A phenylalanine in a loop of the target, Regulator of RpoS, offers its backbone for hydrogen bonding, beside a helical surface that mixes greasy and charged side chains. The binder set against this site is a 66-residue minibinder with three helices. None of its variants has been made or assayed: all structures and outcomes are computed.

Target sequence: MKLKAIVLEDNDSLRTLIYGILKDRGYEVHAFSEPFLSPLCHDREFPCPEGHTCPNIIITDIDMPNMTGFEFIEYQKSKGCKIQNIGIMSGRWTSENIKHAKRLACHMFNKPFKIGEVKKWLDECEKELDRNSKLIDMQTSC

Starting binder: MTEEERDIARVLRLFARLLDDDKEVTDEDLAEFSEAARRVIRNYSPEAIERLRRAMDAYFDAFSAR

Co-folded model of the target and the binder:
């Protein structure tokens, strides 16, 4: 089963860099410059019908045109998505935004950040995802 | 070393810096890389662009092997 990742970042170079890191780790990566380009913002066809699963990882900027990263995450959760591995990037973490990220249990990246911080966070996410997969395997295998 | 080779080398040098685990990826770094890449895309043949792309893929592979 291939893990799925969504990347929302309007900077082309940073989006390419994060895309490459995830792709190289074997993710099915969907990267967009804004939320409305993501199929997950369209209710009817893409996220739901054929046993479609929520992404395993979301990495998003806060400040994007037309919809913030927080609004995108809250929209996904309102549709029943149970994603737990969410990273949010910002160059300016206000107390309001910190509170919001904590309410949503998001990992906070402070721009500029080291690319190694993304790798370290992904390692932790993958440990959690692998642990959950092993529990399912134990339940089904014998 | 030709101007094309120098321009490609610059893109690759800037790209390798972005893949350094200990380097902060700043807006200035991203802008410098983007301008260097656009310069190659604007000025050189599709074959040169493909060489650049393959070299960048090799950097990702090496980065991941670390």
């Amino acid at each position: 089963m291939k893990l799925k990742a969504i990347v929302l970042e309007d900077n082309d170079s940073l989006r390419t860099l994060i895309y490459g890191i995830l792709k190289d780790r074997g993710y099915e990566v969907h990267a967009f410059s804004e939320p409305f380009l993501s199929p997950l913002c369209h209710d009817r066809e893409f996220p739901c019908p054929e046993g479609h699963t929520c992404p395993n990882i979301i990495i998003t900027d806060i400040d994007m045109p037309n919809m913030t990263g927080f609004e995108f995450i809250e929209y996904q959760k309102s549709k029943g998505c149970k994603i737990q591995n969410i990273g949010i990037m910002s160059g300016r973490w206000t107390s309001e935004n910190i509170k919001h990220a904590k309410r949503l249990a998001c990992h906070m990246f402070n721009k500029p950040f080291k690319i190694g911080e993304v790798k370290k966070w992904l390692d932790e996410c993958e440990k959690e995802l692998d642990r959950n997969s092993k529990l399912i395997d134990m339940q089904t295998s014998c | 070393m030709t101007e094309e080779e120098r321009d490609i080398a610059r893109v690759l040098r800037l790209f390798a810096r972005l893949l350094d685990d200990d380097k902060e990826v700043t807006d200035e770094d991203l802008a410098e890389f983007s301008e260097a890449a656009r310069r190659v895309i604007r000025n050189y043949s599709p074959e040169a662009i493909e060489r650049l792309r393959r070299a960048m893929d090799a950097y990702f592979d090496a980065f991941s092997a670390r």

In the starting model, the binder's loop lies along the target, with backbone hydrogen bonds from V25 to target F113 and from D21 to target G116. Binder L18, L19, L30 and F60 rest along the target helix carrying S13, L14, L17 and G20. Each step mutates the parent sequence, meaning the best design so far, and is compared with it. Mutations always refer to the binder.

## Step 1: K23R

What's the likely effect of K23R?

Prediction: Likely no real change in binding. Lysine and arginine at this loop position both only graze target F113, K114 and I115, and the positive charge is preserved. Binder F63 loses its packing on target I115 and K119 at no evident cost. The parent sequence stays.

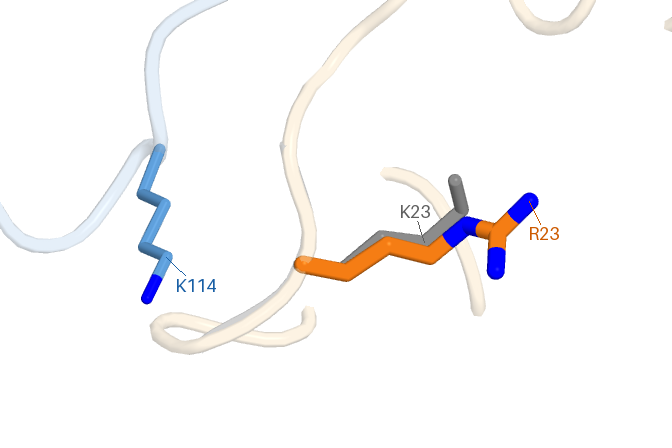
K23R near target K114, with the old side chain in gray, the new one in orange and the target in blue. Only one of the repeated predictions is pictured each time, with dashes for its possible hydrogen bonds; some don't hold up in repeat predictions, and the text doesn't count them.

## Step 2: L18A and D22V

Do L18A and D22V compromise binding?

Prediction: Yes, binding is expected to suffer. In the parent, L18 in helix 1 packs against target L17, and loop residue D22 brushes target K114. The variant cannot be placed reliably on the target. Trimming the leucine may remove useful hydrophobic contact, but either mutation could be responsible, and neither is kept.

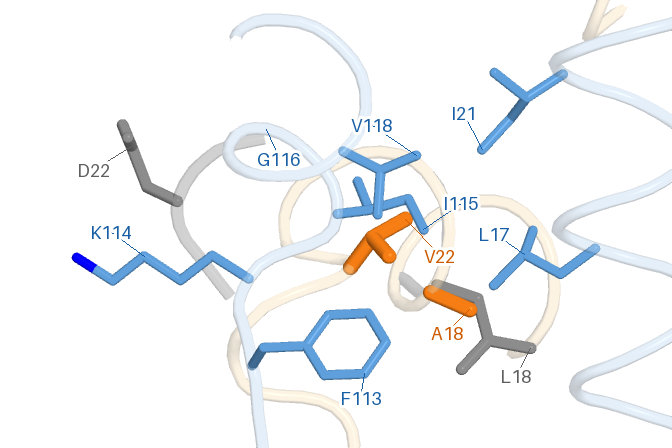
L18A and D22V laid onto the parent's pose, with target L17, I21, F113, K114 and I115.

## Step 3: K23D and S34R

Do K23D and S34R make this a weaker binder?

Prediction: Yes, a weaker one in the model. K23D reverses a charge in an already acidic loop, while S34R puts a long cation where helix 2 skims target S13. Either could be unfavorable, and there is no dependable pose to show what changes. Both are dropped.

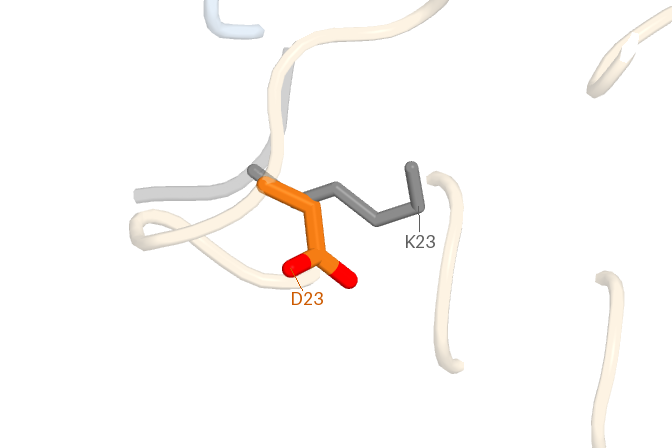
K23D laid onto the parent's pose, with no target residue close enough to draw.

## Step 4: L19Y

How is L19Y likely to affect binding?

Prediction: Likely very little. The loop leucine rests on target L17. Tyrosine keeps that contact, reaches target I21 and I115, and hydrogen-bonds to target D24 and the G20 backbone. Meanwhile binder F63 comes away from target I115 and K119, which may offset the additions. The parent sequence keeps L19.

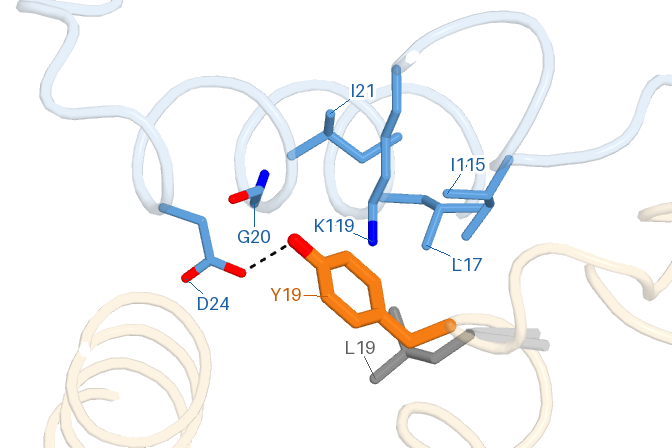
L19Y with target L17, G20, I21, D24, I115 and K119.

## Step 5: L30Y

Can you tell whether L30Y compromises binding?

Prediction: It does, as modelled. L30 in helix 2 sits against target S13 and L14, whereas the tyrosine variant has no trustworthy pose. A spot that suits leucine may lack room for a rigid ring with a polar tip. L30 stays.

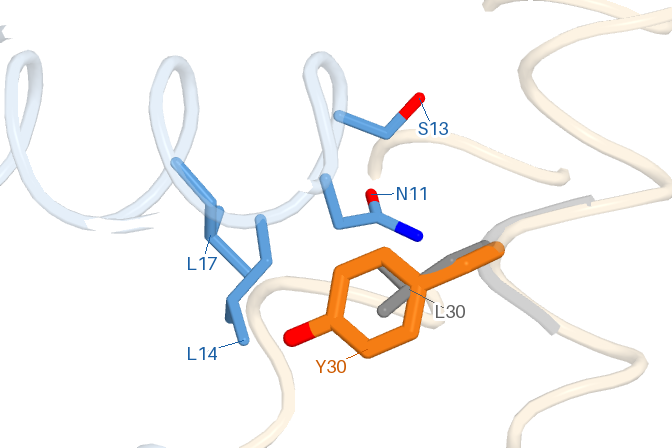
L30Y laid onto the parent's pose, with target N11, S13, L14 and L17.

## Step 6: D22W and T26H

Is the binder weaker with D22W and T26H?

Prediction: Yes, it is expected to be weaker. In the parent's loop, D22 lightly touches target K114 and T26 leans on target P112. The variant's placement is uncertain. Bulky rings might disturb the loop's fit, though their separate effects are unknown. Neither is carried forward.

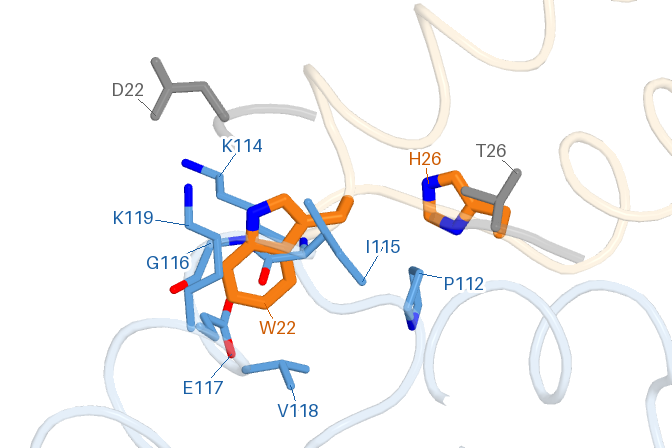
D22W and T26H laid onto the parent's pose, with target P112 and K114 through K119.

## Step 7: F60Q

What's the likely effect of F60Q?

Prediction: Likely a loss in binding. F60 in helix 3 lies over target G20, where the absence of a side chain leaves room for a flat ring. A flexible, polar glutamine probably covers that patch poorly, although the model offers no reliable pose to check. F60 is retained.

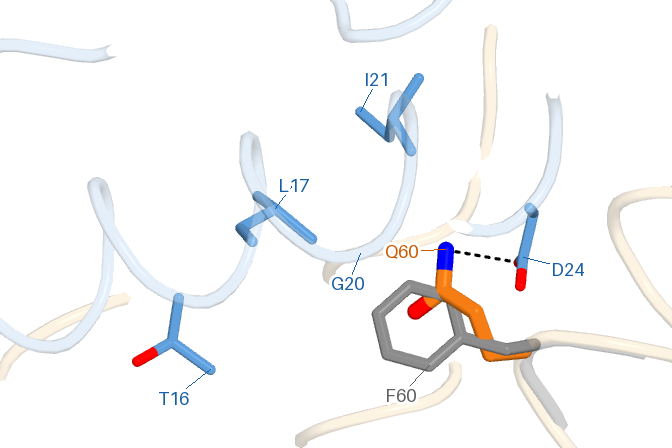
F60Q with target T16, L17, G20, I21 and D24.

## Step 8: R10E and E24L

Do R10E and E24L compromise binding?

Prediction: They don't; they strengthen the computed binding. Position 24 in the loop packs against target P112, F113 and K114 before and after, and leucine may suit their nonpolar parts better than glutamate does. Position 10 in helix 1 has no lasting target contact in either form, and binder L18 loses its packing on target L17. E24L is the more obvious explanation, but it is never tried alone. Both mutations enter the parent sequence.

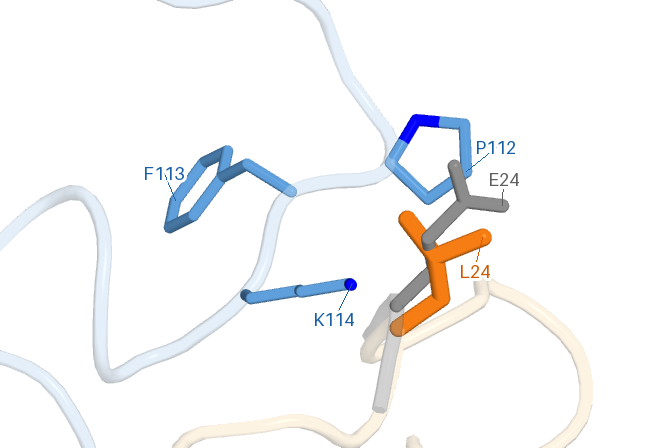
E24L with target P112, F113 and K114.

## Step 9: S34G

Does S34G make this a weaker binder of the target?

Prediction: No, a stronger one in the model. In the current parent, S34 hydrogen-bonds to target S13. Glycine bonds to the same residue through the backbone, so removing the side chain may let helix 2 settle more comfortably there. S34G is carried forward.

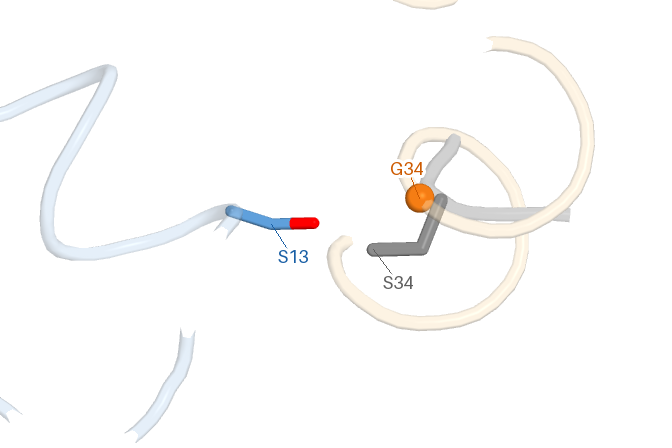
S34G with target S13.

## Step 10: K23R

What is K23R likely to do in the current parent sequence?

Prediction: Likely reduce binding. Both side chains again only graze target F113, K114 and I115. Binder L18, L24 and V25 gain packing while F63 leaves target I115, a mixture that doesn't explain the loss. A mutation that is neutral in one background, as in step 1, need not be neutral in another. K23 stays.

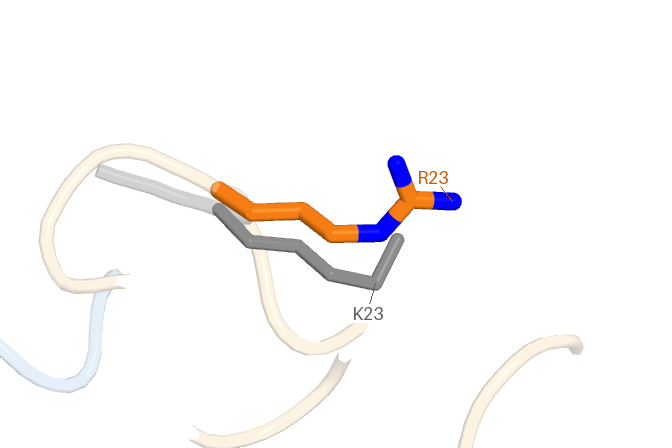
K23R, with no target residue close enough to draw.

## Step 11: K23R and G34A

Is binding compromised by K23R together with G34A?

Prediction: Yes, modelled binding is severely compromised. Position 23 keeps its glancing contacts, but A34 merely brushes target S13, without the backbone hydrogen bond that glycine makes. Since K23R alone costs less in this same parent, G34A probably adds to the damage, perhaps through that missing bond. Neither is kept.

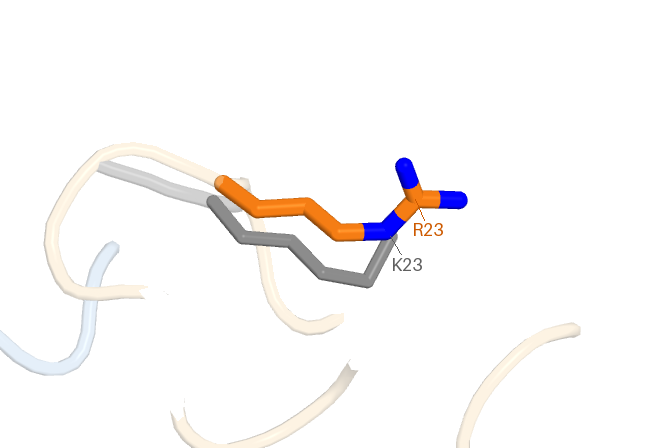
The K23R mutation of this pair, with no target residue near enough to show.

## Step 12: D20N

Does D20N weaken the binder?

Prediction: Yes, it is expected to be far weaker. Aspartate and asparagine at this loop position both hardly reach target I115. Binder F15, L18 and L19 gain packing on target L17 and F63 loses target I115, none of which accounts for so large a drop. The carboxylate might help shape the loop or complement the target's lysines. D20 stays.

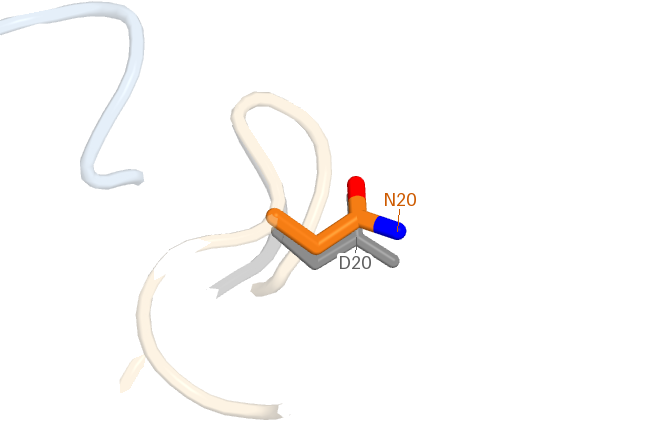
D20N, with no target residue close enough to draw.

## Step 13: K23E

What's the likely effect of K23E?

Prediction: Likely a loss in binding. Glutamate skims target F113, K114 and I115 just as lysine does. Binder L18, L24 and V25 gain packing, but D21 no longer packs against target K119, nor F63 against target I115. Another acid directly after binder D20, D21 and D22 may unsettle the loop. The parent sequence is unchanged.

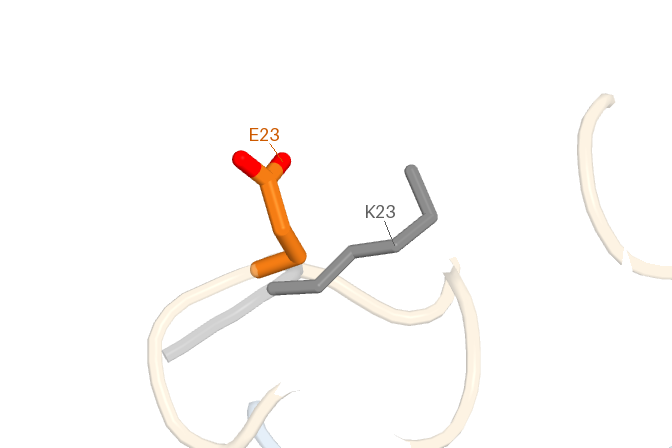
K23E, with no target residue near enough to show.

## Step 14: F33H

Can you tell whether F33H compromises binding?

Prediction: Yes, computed binding falls. F33 in helix 2 rests on target S13, and histidine keeps this contact while adding a hydrogen bond. Helix 1 gains contacts too, but binder F60 loses target I21 and F63 loses target I115. The more hydrophobic phenylalanine may hold the helices in a better arrangement, and it is retained.

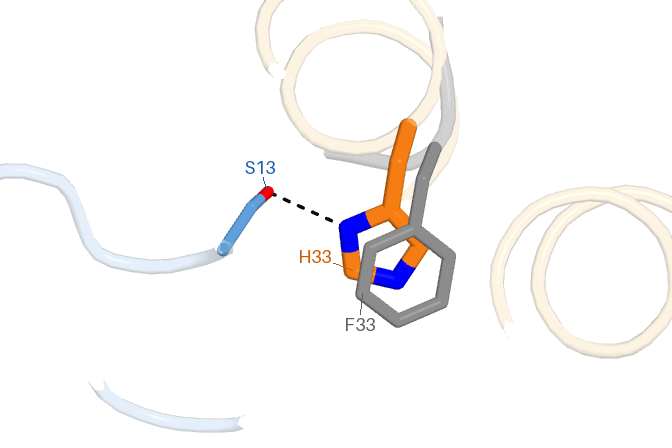
F33H with target S13.

## Step 15: L19A and F60W

Do L19A and F60W make this a weaker binder?

Prediction: Yes, far weaker in the model. In this parent, F60 covers target L17, G20 and I21. Tryptophan gives up L17, lying on target G20, I21 and D24 and hydrogen-bonding to the G20 backbone. Position 19 touches the target only lightly as either leucine or alanine. The larger ring may fit poorly, or alanine may deprive the loop of support; the pair cannot separate these possibilities. Both are dropped.

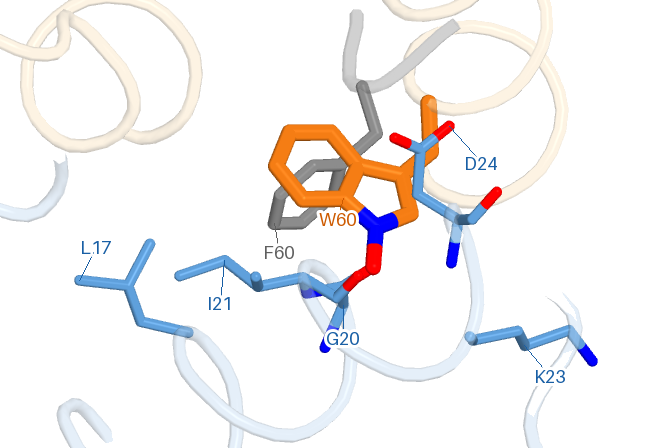
F60W with target residues L17, G20, I21, K23 and D24.

## Step 16: F15L

How is F15L likely to affect binding?

Prediction: Likely a gain. Either residue at this helix 1 position only brushes target L17. With leucine, however, binder L18 and L19 pack against target L17, and V25 against target I115. The smaller side chain may let its neighbors seat better, though the same contacts also appear in variants that fare worse. F15L joins the parent sequence.

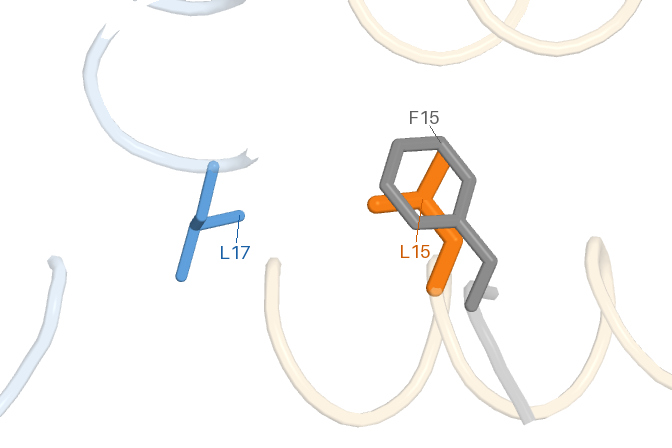
F15L with target L17.

## Step 17: D61R

Does D61R compromise binding?

Prediction: It doesn't; it is expected to strengthen it. D61 in helix 3 holds a negative charge close to target D24. Arginine removes that pairing while making only slight contact with D24, so relief of repulsion is a likelier explanation than a new salt bridge. D61R is carried forward.

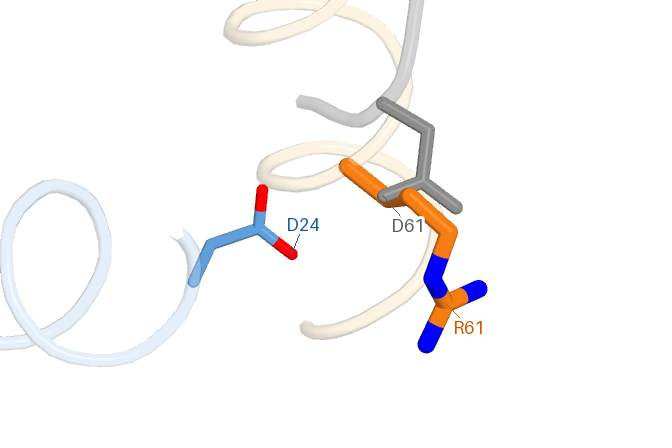
D61R with target D24.

## Step 18: V25I and G34K

Is the binder weaker with V25I and G34K?

Prediction: No, modelled binding is about the same. I25 preserves valine's backbone bond to target F113 and its packing on target I115. K34 keeps the backbone bond to target S13 and adds a salt bridge to target D12. Binder L30 also reaches target N11, but binder R53 now lies near the like-charged target K23, possibly cancelling the gains. Neither mutation is adopted.

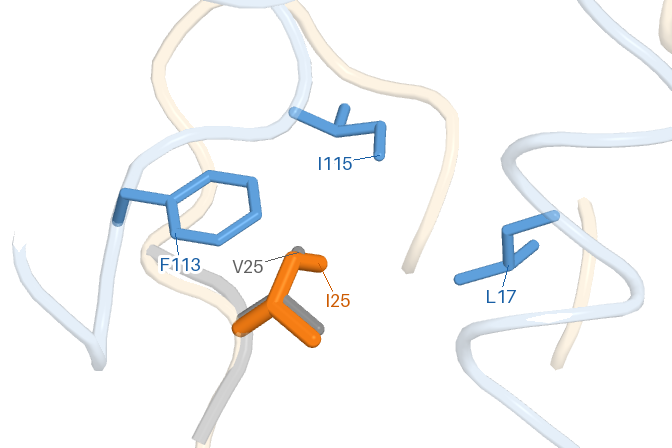
V25I with target L17, F113 and I115.

## What the target wants

The best design overall comes from step 17 and carries R10E, F15L, E24L, S34G and D61R. It is predicted to bind far better than the start, with a confidently modelled interface.

Final binder: MTEEERDIAEVLRLLARLLDDDKLVTDEDLAEFGEAARRVIRNYSPEAIERLRRAMDAYFRAFSAR

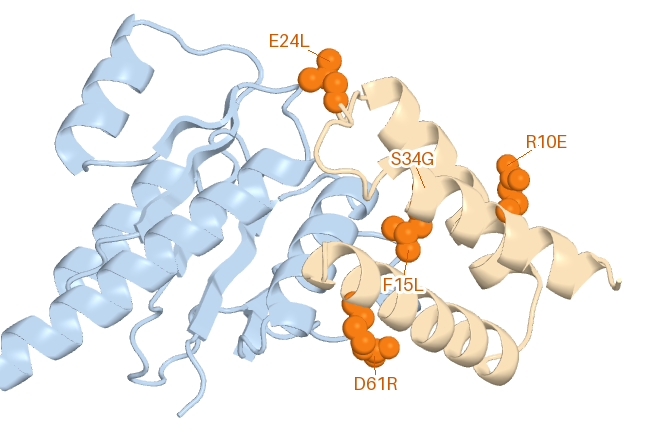
The whole final complex, with the target in pale blue, the binder in pale orange and the side chains that differ from the start as orange spheres.

The predictions favor a binder loop that pairs backbone to backbone with the target: D21 with target G116, K23 with target I115, and V25 with target F113. An acid at 21 adds a salt bridge to target K119, and leucine at 24, favored together with R10E, covers target P112 and F113. Aspartate at 20 and lysine at 23 are preferred even though their side chains do little visible work at the interface.

Along the target helix, the models favor hydrophobic side chains: L18 on target L17, L30 and F33 around target S13, and F60 over target G20. Binder F63 packs against target I21, I115 and K119, and leucine does better than phenylalanine at 15. Position 34 fares best when it keeps the backbone bond to target S13, as glycine does and as lysine does alongside V25I, so small size is not the whole story. Near target D24, the favored design has a hydrogen-bonding serine at 64 and arginine in place of an acid at 61.

The predictions argue against neutralizing D20, making position 23 acidic, putting tyrosine at 30, or trading the phenylalanines at 33 and 60 for more polar residues. They also caution against judging a mutation by its new hydrogen bonds, since those made by side chains at 19, 33 and 60 come with no computed gain in binding.